# Reshaping a nanobody interface with ribosomal protein uS4

The target was uS4, an RNA-binding protein of the small ribosomal subunit, and the sequence used may represent just one domain of it. The site lay toward the C-terminal end of that sequence, on a surface formed mainly by β-strands and their neighbouring loops. The binder was a nanobody (VHH) of 122 residues. Every structure, contact and outcome described here came from prediction, with no experimental measurement behind it.

Target sequence: MHLREKQKVKKTYGLQEKQFRNYFEKAERMKGVTGENLLQLLERRLDNVVYRMGIAASRTEARQVVGHKHVSVNGKPVNIPSYLVKPGDVVAVRDGAKEHLRIKGALDAASRRGFPSWVEVDAGKQSGVFQSVPDRSDLPSDINENLIVELYSK

Starting nanobody: QVQLVETGGGLVQAGGSLRLSCAASGNTSGISMMGWYRQAPGKQRELVAAIATYGGAVYADSVQGRFTISRDNAKNAVYLQMNSLTPEDTAVYFCNATVFRRGRPRVSEDYWGQGTQVTVSS

Predicted complex (target, then binder):
């Protein structure tokens, strides 16, 4: 149960054990509830934000989009999937990537489905604003992050 | 229900500078980004620069390093400082505001100013 919950979250965000443990340790040092802090750090990853904004159809695609320098953060190219996005940051598809069919298709589908409440996305401009770090209530209720905290506290 | 008024356009020689201003009035709640687009004769309107409420900004590649966008949230105003102007910058410059309204899906609405002419002579 505990290990399965950890592996589920690692797979969701595409992280290896060392990276995931590093995020857990960072979350422990932060003020607040460790489990919530962990999820919020994972949600702030640039590859995840690119996915949440609909610029890519999956987090795996989002990681590729980021790694290929197809996005900018506040006008500067960033190719680091683990870059931590801050509230107010503008994430945009760079001019050289705006005609890529996979990105256009992803944004079209996402605009029909709807975007998460903590991002503001203009699909036509292929850009968005990371408005806020999502609260725990904004994230899937079926994740039991306390099981992960208990696992690492052994 | 948002009105945008641009000022500051005009004629300038190549190498010169201009500062554009745009003020929003009306129902300004929900404005997420403000910015500038331009349209030269016979061309499509293109993004020049945009800035989010909390200061994140993006620029077209052609103006990066020459133009600076800034925002005064208390006045609901956005400014574009344009330096090292070239004749290729000649266009009508439009102020834009993007507003997000509640709903499913979240819906963006764009508001546009009337445009202000910028002419750069060689």
């Amino acid at each position: 149960m505990h290990l399965r919950e950890k592996q589920k979250v690692k797979k969701t965000y595409g992280l290896q054990e060392k990276q995931f443990r590093n995020y857990f340790e960072k979350a422990e040092r932060m003020k607040g509830v460790t489990g919530e802090n962990l999820l919020q750090l994972l949600e702030r990853r640039l590859d995840n934000v690119v996915y949440r904004m609909g610029i890519a159809a999956s987090r795996t695609e989002a990681r590729q989009v980021v790694g290929h320098k197809h996005v900018s953060v506040n006008g500067k190219p960033v190719n680091i999937p683990s870059y931590l996005v801050k509230p107010g940051d503008v994430v945009a598809v760079r001019d050289g990537a705006k005609e890529h069919l996979r990105i256009k298709g992803a944004l079209d589908a996402a605009s029909r489905r709807g975007f998460p409440s903590w991002v503001e996305v203009d699909a036509g401009k292929q850009s968005g604003v990371f408005q806020s770090v999502p609260d725990r209530s904004d994230l899937p209720s079926d994740i039991n992050e306390n099981l992960i905290v208990e696992l690492y506290s052994k | 229900q948002v009105q945008l008024v641009e000022t500051g356009g005009g004629l300038v020689q190549a190498g010169g500078s201009l500062r554009l201003s745009c003020a929003a009035s009306g129902n300004t709640s929900g404005i997420s980004m403000m910015g500038w687009y331009r349209q030269a004769p016979g061309k499509q309107r293109e993004l020049v620069a945009a800035i989010a409420t909390y200061g994140g900004a993006v620029y077209a590649d052609s103006v990066q390093g020459r133009f600076t966008i800034s925002r005064d949230n208390a006045k609901n105003a956005v400014y574009l400082q344009m330096n090292s102007l070239t004749p290729e910058d000649t266009a009508v410059y439009f102020c834009n505001a993007t507003v997000f309204r509640r709903g499913r899906p979240r819906v963006s609405e764009d508001y546009w100013g009337q445009g202000t002419q910028v002419t750069v002579s060689s």

Residues are numbered sequentially along each chain, without an antibody numbering scheme. Each variant carried one swap in the nanobody and was compared with the parent sequence, meaning the best design up to that point. In the starting model, all three complementarity-determining regions (CDRs) touched the target, as did framework residues Y37 and D61.

## CDR3 and the stretch from target E120 to K125

The first swap was N96->Y in CDR3, where the asparagine formed a hydrogen bond with target K125. It was predicted to be damaging. The variant could not be placed on the target with confidence, so the tyrosine had no reliable contacts to examine. A short amide can accept a hydrogen bond from a lysine at close range, whereas tyrosine holds its hydroxyl at the far end of a bulky ring and was probably a poor geometric substitute.

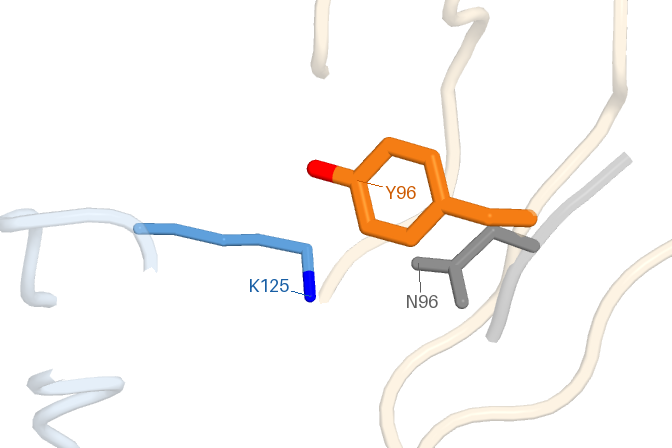
The N96->Y swap beside target K125, with the old side chain in gray, the new one in orange and target residues in blue. Here and below, any dashes link polar atoms that lie close in one sampled model; some don't hold up in repeat predictions, and the text doesn't count them.

Further along CDR3, F100 rested against target E120 and V121. The swap F100->V was predicted to be deleterious, and the model settled on no dependable binding position. Valine is hydrophobic but short and branched near the backbone, so it may have failed to reach the surface that the ring had covered.

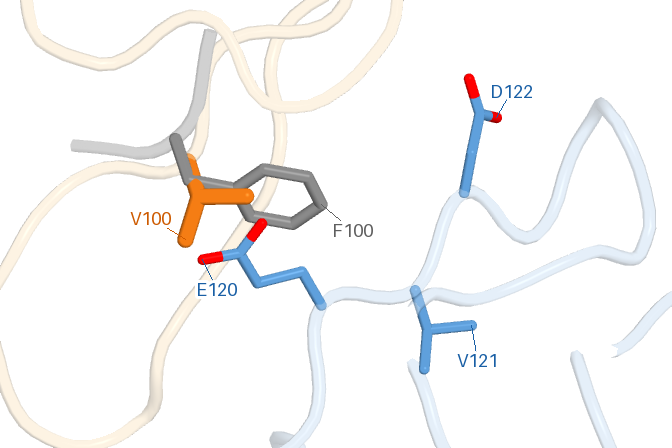
The F100->V swap, shown with target E120, V121 and D122.

F100->L replaced the same ring, again over target E120 and V121, with a longer aliphatic side chain. This too was predicted to be damaging, and the pose was again uncertain. Together, the two variants suggested that hydrophobicity alone was insufficient here, and that the breadth or flatness of phenylalanine suited the target strand.

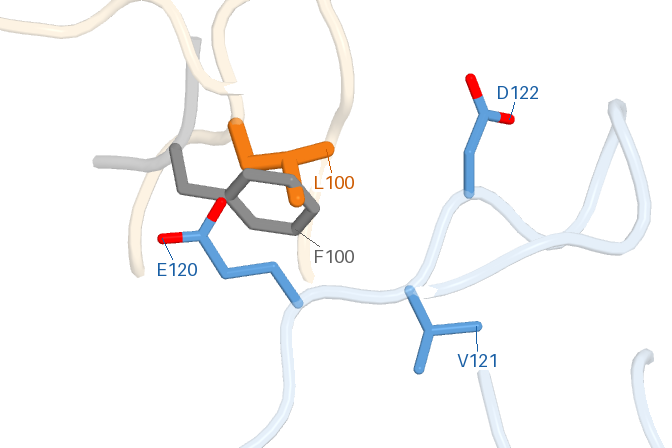
The F100->L swap, shown with target E120, V121 and D122.

## CDR2 and CDR1 against the target strands

In CDR2, the methyl group of A52 lay against target V129. A52->D was predicted to be deleterious and yielded no trustworthy complex. A carboxylate pressed against a valine would give up water without gaining a polar partner, which was a plausible cause, although the added bulk could also have mattered.

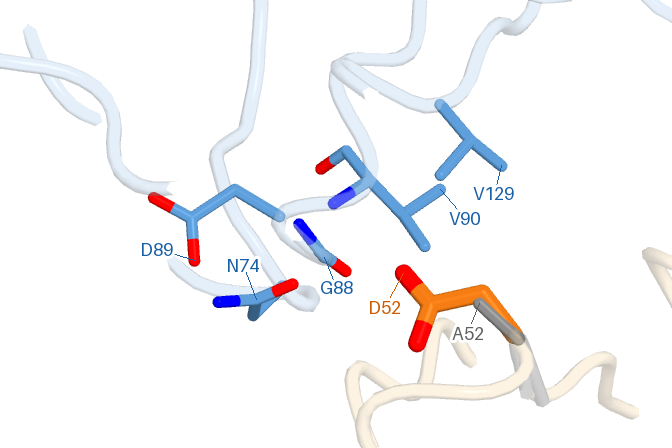
The A52->D variant laid onto the parent pose, with target N74, G88, D89, V90 and V129.

Y54->F removed the hydroxyl from a CDR2 tyrosine that touched target G88. The swap was predicted to be tolerated, faring about as well as the parent sequence, which was retained. The hydroxyl may therefore have contributed little. That reading remained tentative, because the variant's position on the target was poorly defined.

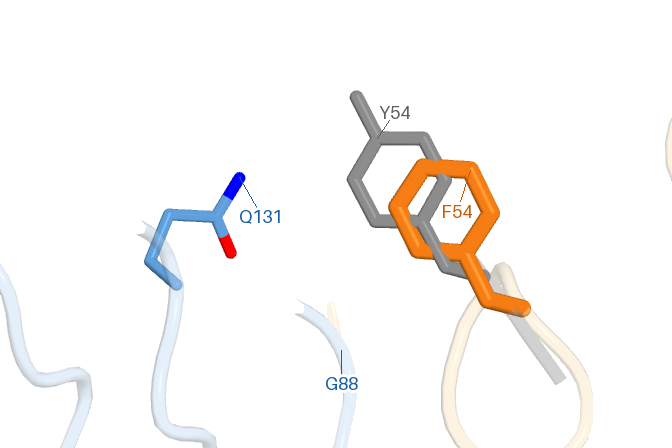
The Y54->F swap, shown with target G88 and Q131.

In CDR1, S32 was hydrogen-bonded to target E120, and the next variant carried S32->D. It was predicted to be damaging, with no secure placement on the target. Serine can donate a hydrogen bond to glutamate. An ionized aspartate cannot, and its negative charge would be expected to repel the former partner.

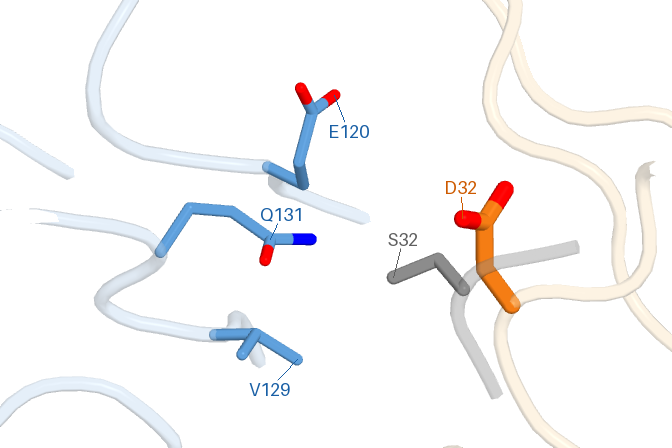
The S32->D swap, shown with target E120, V129 and Q131.

The neighbouring swap, M33->F, altered a CDR1 methionine that sat against target V90 and V129. This one was predicted to be beneficial, and the variant became the parent sequence. The phenylalanine kept both valine contacts and also reached target D122, S127 and G128. Elsewhere, nanobody L47 and A50 came to rest against target K125, and T98 gained a hydrogen bond to target D122, while the salt bridge between nanobody D110 and target K125 was lost. The broad, rigid ring probably filled this part of the interface more fully than the flexible methionine, and the small shifts around it appeared to outweigh the missing ion pair.

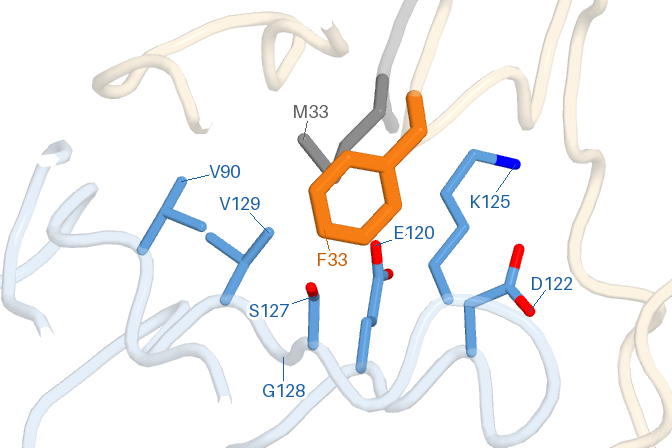
The M33->F swap, shown with target V90, E120, D122, K125, S127, G128 and V129.

F33->Y then added a hydroxyl to the ring that lay among target V90, D122, S127, G128 and V129. The swap was predicted to be severely damaging, and no convincing pose remained. A closely surrounded ring may have had neither room for an extra oxygen nor a well-placed partner for it. The same chemical difference had seemed unimportant at position 54, which illustrated how much a conservative swap depends on its surroundings.

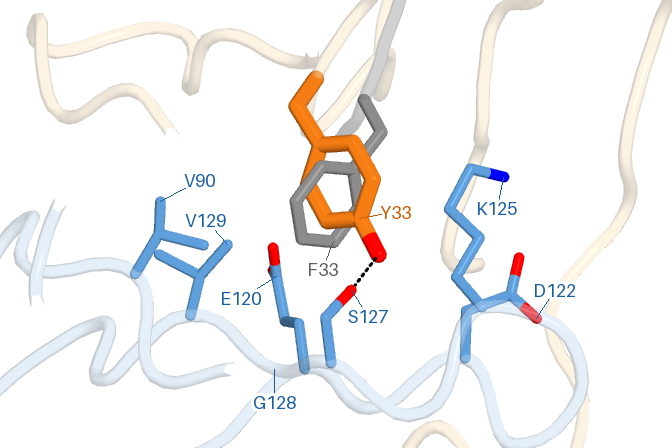
The F33->Y swap, shown with target V90, E120, D122, K125, S127, G128 and V129.

## The CDR2 turn beside target G88

In the parent sequence carrying F33, the backbone of CDR2 residue G56 formed a hydrogen bond with the backbone of target G88. G56->D was predicted to be strongly deleterious, and the variant could not be docked reliably. Glycine permits close backbone approach and adopts angles that are difficult for other residues, so adding a side chain may have disrupted the pairing. Repulsion from nearby target D89 was another possibility.

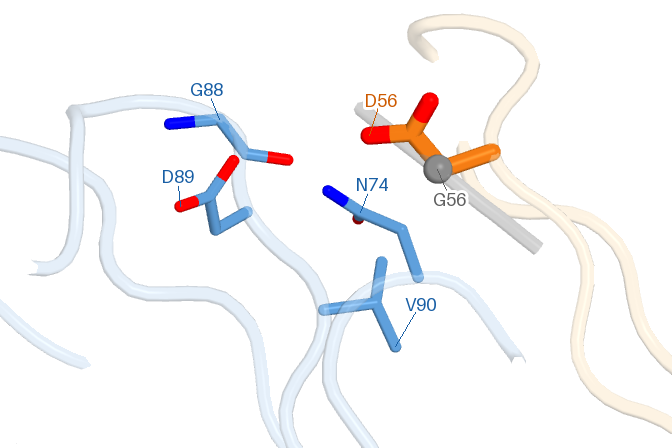
The G56->D swap, shown with target N74, G88, D89 and V90.

The adjacent glycine, G55, only grazed target G88 and V90. For G55->A, the prediction was a highly damaging effect, with the binding position left unresolved. Such faint contacts did not explain so large a response to a methyl group. An effect on the shape of the turn was possible, but the model did not establish one.

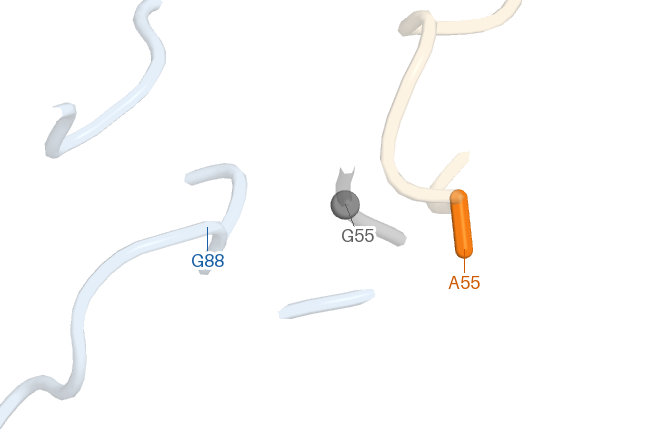
The G55->A swap beside target G88.

G56->E placed a longer acidic side chain on the residue whose backbone paired with target G88. Like aspartate, glutamate was predicted to be strongly deleterious and gave no credible pose. Moving the charge farther from the backbone thus offered no rescue. Since both replacements were acidic, they could not separate a need for glycine from an intolerance of negative charge.

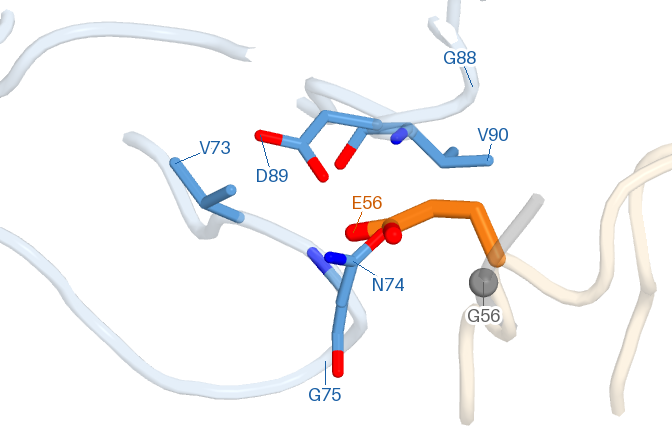
The G56->E variant laid onto the parent pose, with target V73, N74, G75, G88, D89 and V90.

## CDR3 beside target D122 and K125

T98 in CDR3 hydrogen-bonded to both target D122 and K125, and also lay close against D122. The swap T98->L was predicted to be very damaging, and the arrangement of the complex became uncertain. A threonine hydroxyl can donate to a carboxylate while accepting from an ammonium group, which makes it well suited to sit between opposite charges. Leucine can do neither, and probably left both groups less well satisfied.

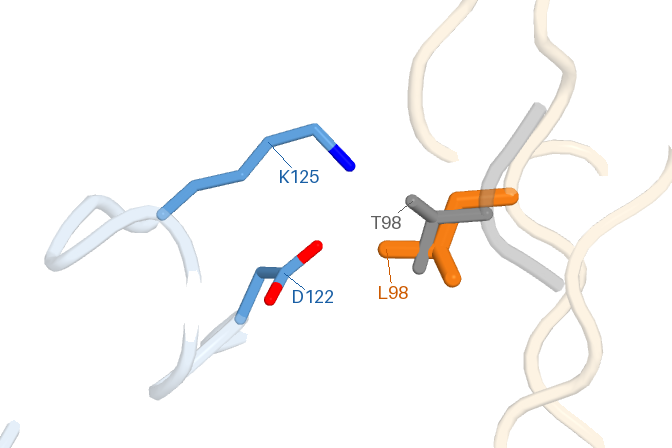
The T98->L swap, shown with target D122 and K125.

D110->R reversed the charge of a CDR3 aspartate that sat near the like charge of target D122. Its predicted effect was strongly deleterious, and no well-supported pose emerged. On paper the swap turned a repulsion into an attraction, but target K125 was also nearby and had paired with D110 in the starting model. Arginine may have exchanged one repulsion for another, or been too large for the space.

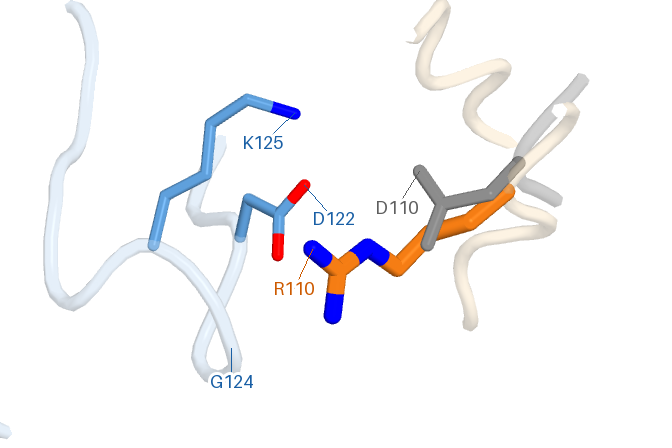
The D110->R swap, shown with target D122, G124 and K125.

## CDR2 around target V90 and A92

V58 in CDR2 had touched target V90 at the start, but in the parent sequence it lay against target A92. The swap V58->I was predicted to be highly advantageous, and this variant, carrying F33 and I58, became the new parent. The isoleucine contacted both target V90 and A92. It retained the β-branched shape of valine while adding one carbon, which probably let it fill a shallow hydrophobic patch without disturbing the backbone.

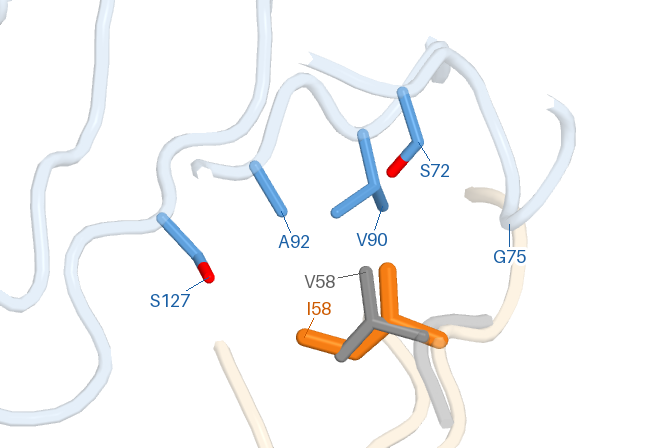
The V58->I swap, shown with target S72, G75, V90, A92 and S127.

Next came G55->Q, at a glycine that now merely brushed target G88. It was predicted to be beneficial and was carried forward along with F33 and I58. The glutamine itself made no persistent contact with the target. Nanobody Y54 regained its contact with target G88, which had lapsed since the starting model, while A52 lost its contact with target V129. Any benefit was therefore likely to be indirect, perhaps through a small shift of the loop. The contacts did not explain why glutamine helped where alanine had harmed, and the two had been tested in different parents, one with I58 and one with V58.

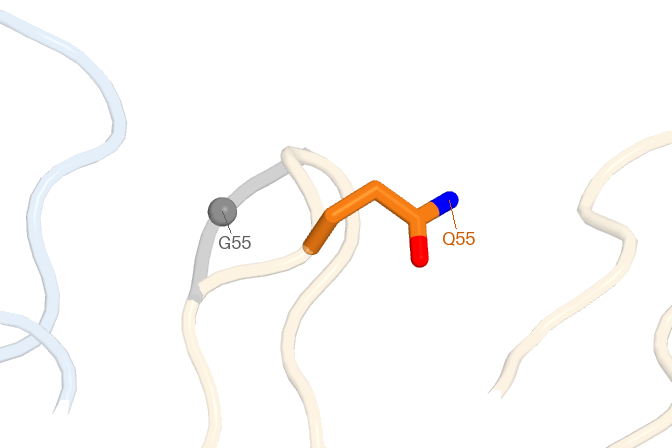
The G55->Q swap, with the old binder laid onto the new pose and no target residue close enough to be drawn.

## Contacts with target E120, A92 and K125

S32->R gave a positive charge to the CDR1 position that hydrogen-bonded to target E120. The swap was predicted to be severely damaging. The arginine did lie against E120 and form a salt bridge with it, but nanobody F33 lost its contact with target S127. The long side chain may have nudged the neighbouring ring out of place, and the ion pair may have added little because nanobody R106 had paired with E120 from the start. With both aspartate and arginine disfavored, a small neutral hydrogen-bond donor appeared to suit this position best.

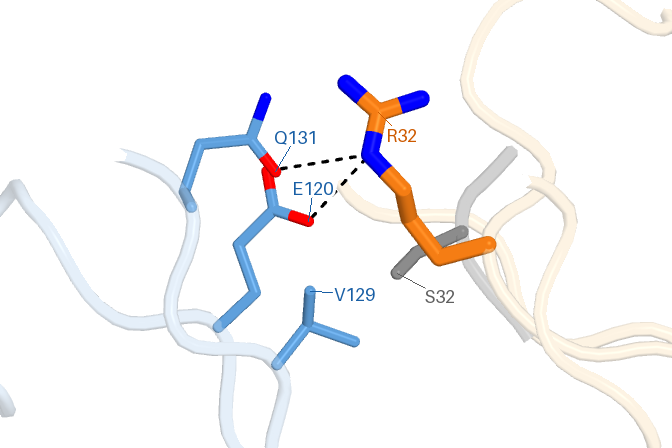
The S32->R swap, shown with target E120, V129 and Q131.

I58->M replaced the branched CDR2 side chain, which in this parent touched target A92, with an unbranched one. A strongly deleterious effect was predicted. The methionine left A92 and instead lay against target K125 and S127. Its length and flexibility apparently carried it away from the patch that valine and isoleucine had occupied, and the new contacts did not compensate.

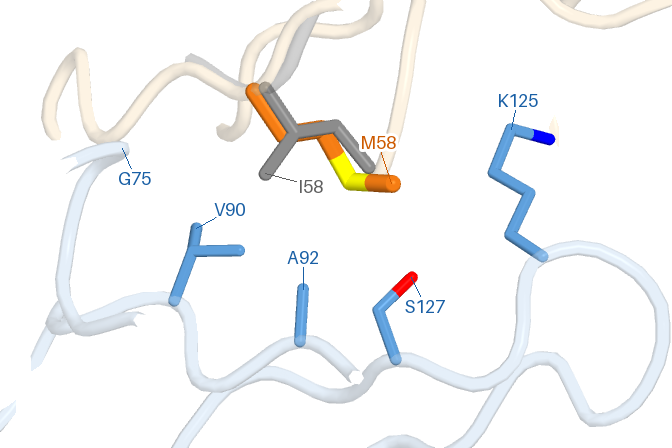
The I58->M swap, shown with target G75, V90, A92, K125 and S127.

N96->L exchanged the CDR3 amide that hydrogen-bonded to target K125 for a nonpolar side chain of similar size. It was predicted to be highly damaging, and the variant had no reliable placement. Tyrosine at this position could have been blamed on bulk alone, but leucine pointed to the lost hydrogen bond as a likely shared cause.

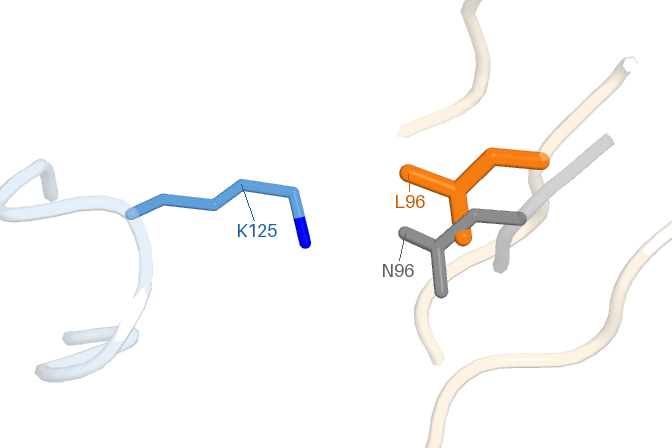
The N96->L swap beside target K125.

## The assembled interface

The best design overall was M33->F + G55->Q + V58->I. It was predicted to be highly advantageous relative to the starting nanobody, and its interface was modelled with confidence.

Final nanobody: QVQLVETGGGLVQAGGSLRLSCAASGNTSGISFMGWYRQAPGKQRELVAAIATYQGAIYADSVQGRFTISRDNAKNAVYLQMNSLTPEDTAVYFCNATVFRRGRPRVSEDYWGQGTQVTVSS

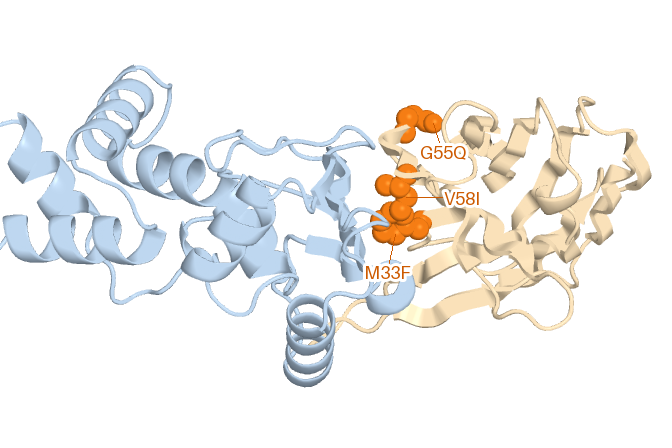
The whole final complex, with the target in pale blue, the nanobody in pale orange and the side chains that differ from the start as orange spheres.

The predictions favored closely fitted hydrophobic side chains over the target strands. Nanobody position 33 was best served by phenylalanine, which in the final model touched target V90, D122, K125, S127, G128 and V129. Position 58 favored isoleucine against target A92, and position 100 favored an aromatic ring over target E120 and V121.

Around the target's charges, the predictions favored small, neutral, polar residues: nanobody S32 for target E120, N96 for target K125, and T98 between target D122 and K125. Nanobody Y37, L47 and A50 also lay against K125, while R106 paired with E120, A57 bonded to the backbone of target G75, and D61 contacted target D95, although none of these was varied. In the CDR2 turn, glycine was preferred to acidic residues at position 56, and glutamine was favored at position 55 for reasons that remained unclear.

The swaps to avoid, by these predictions, were those that put acidic side chains at 52 or 56, either charge at 32, arginine at 110, or larger hydrophobic residues in place of the hydrogen-bonding groups at 96 and 98. Even near relatives were disfavored when their shape differed, including tyrosine at 33, alanine at 55, methionine at 58, and valine or leucine at 100. In these models the target rewarded a precise fit more than an added charge.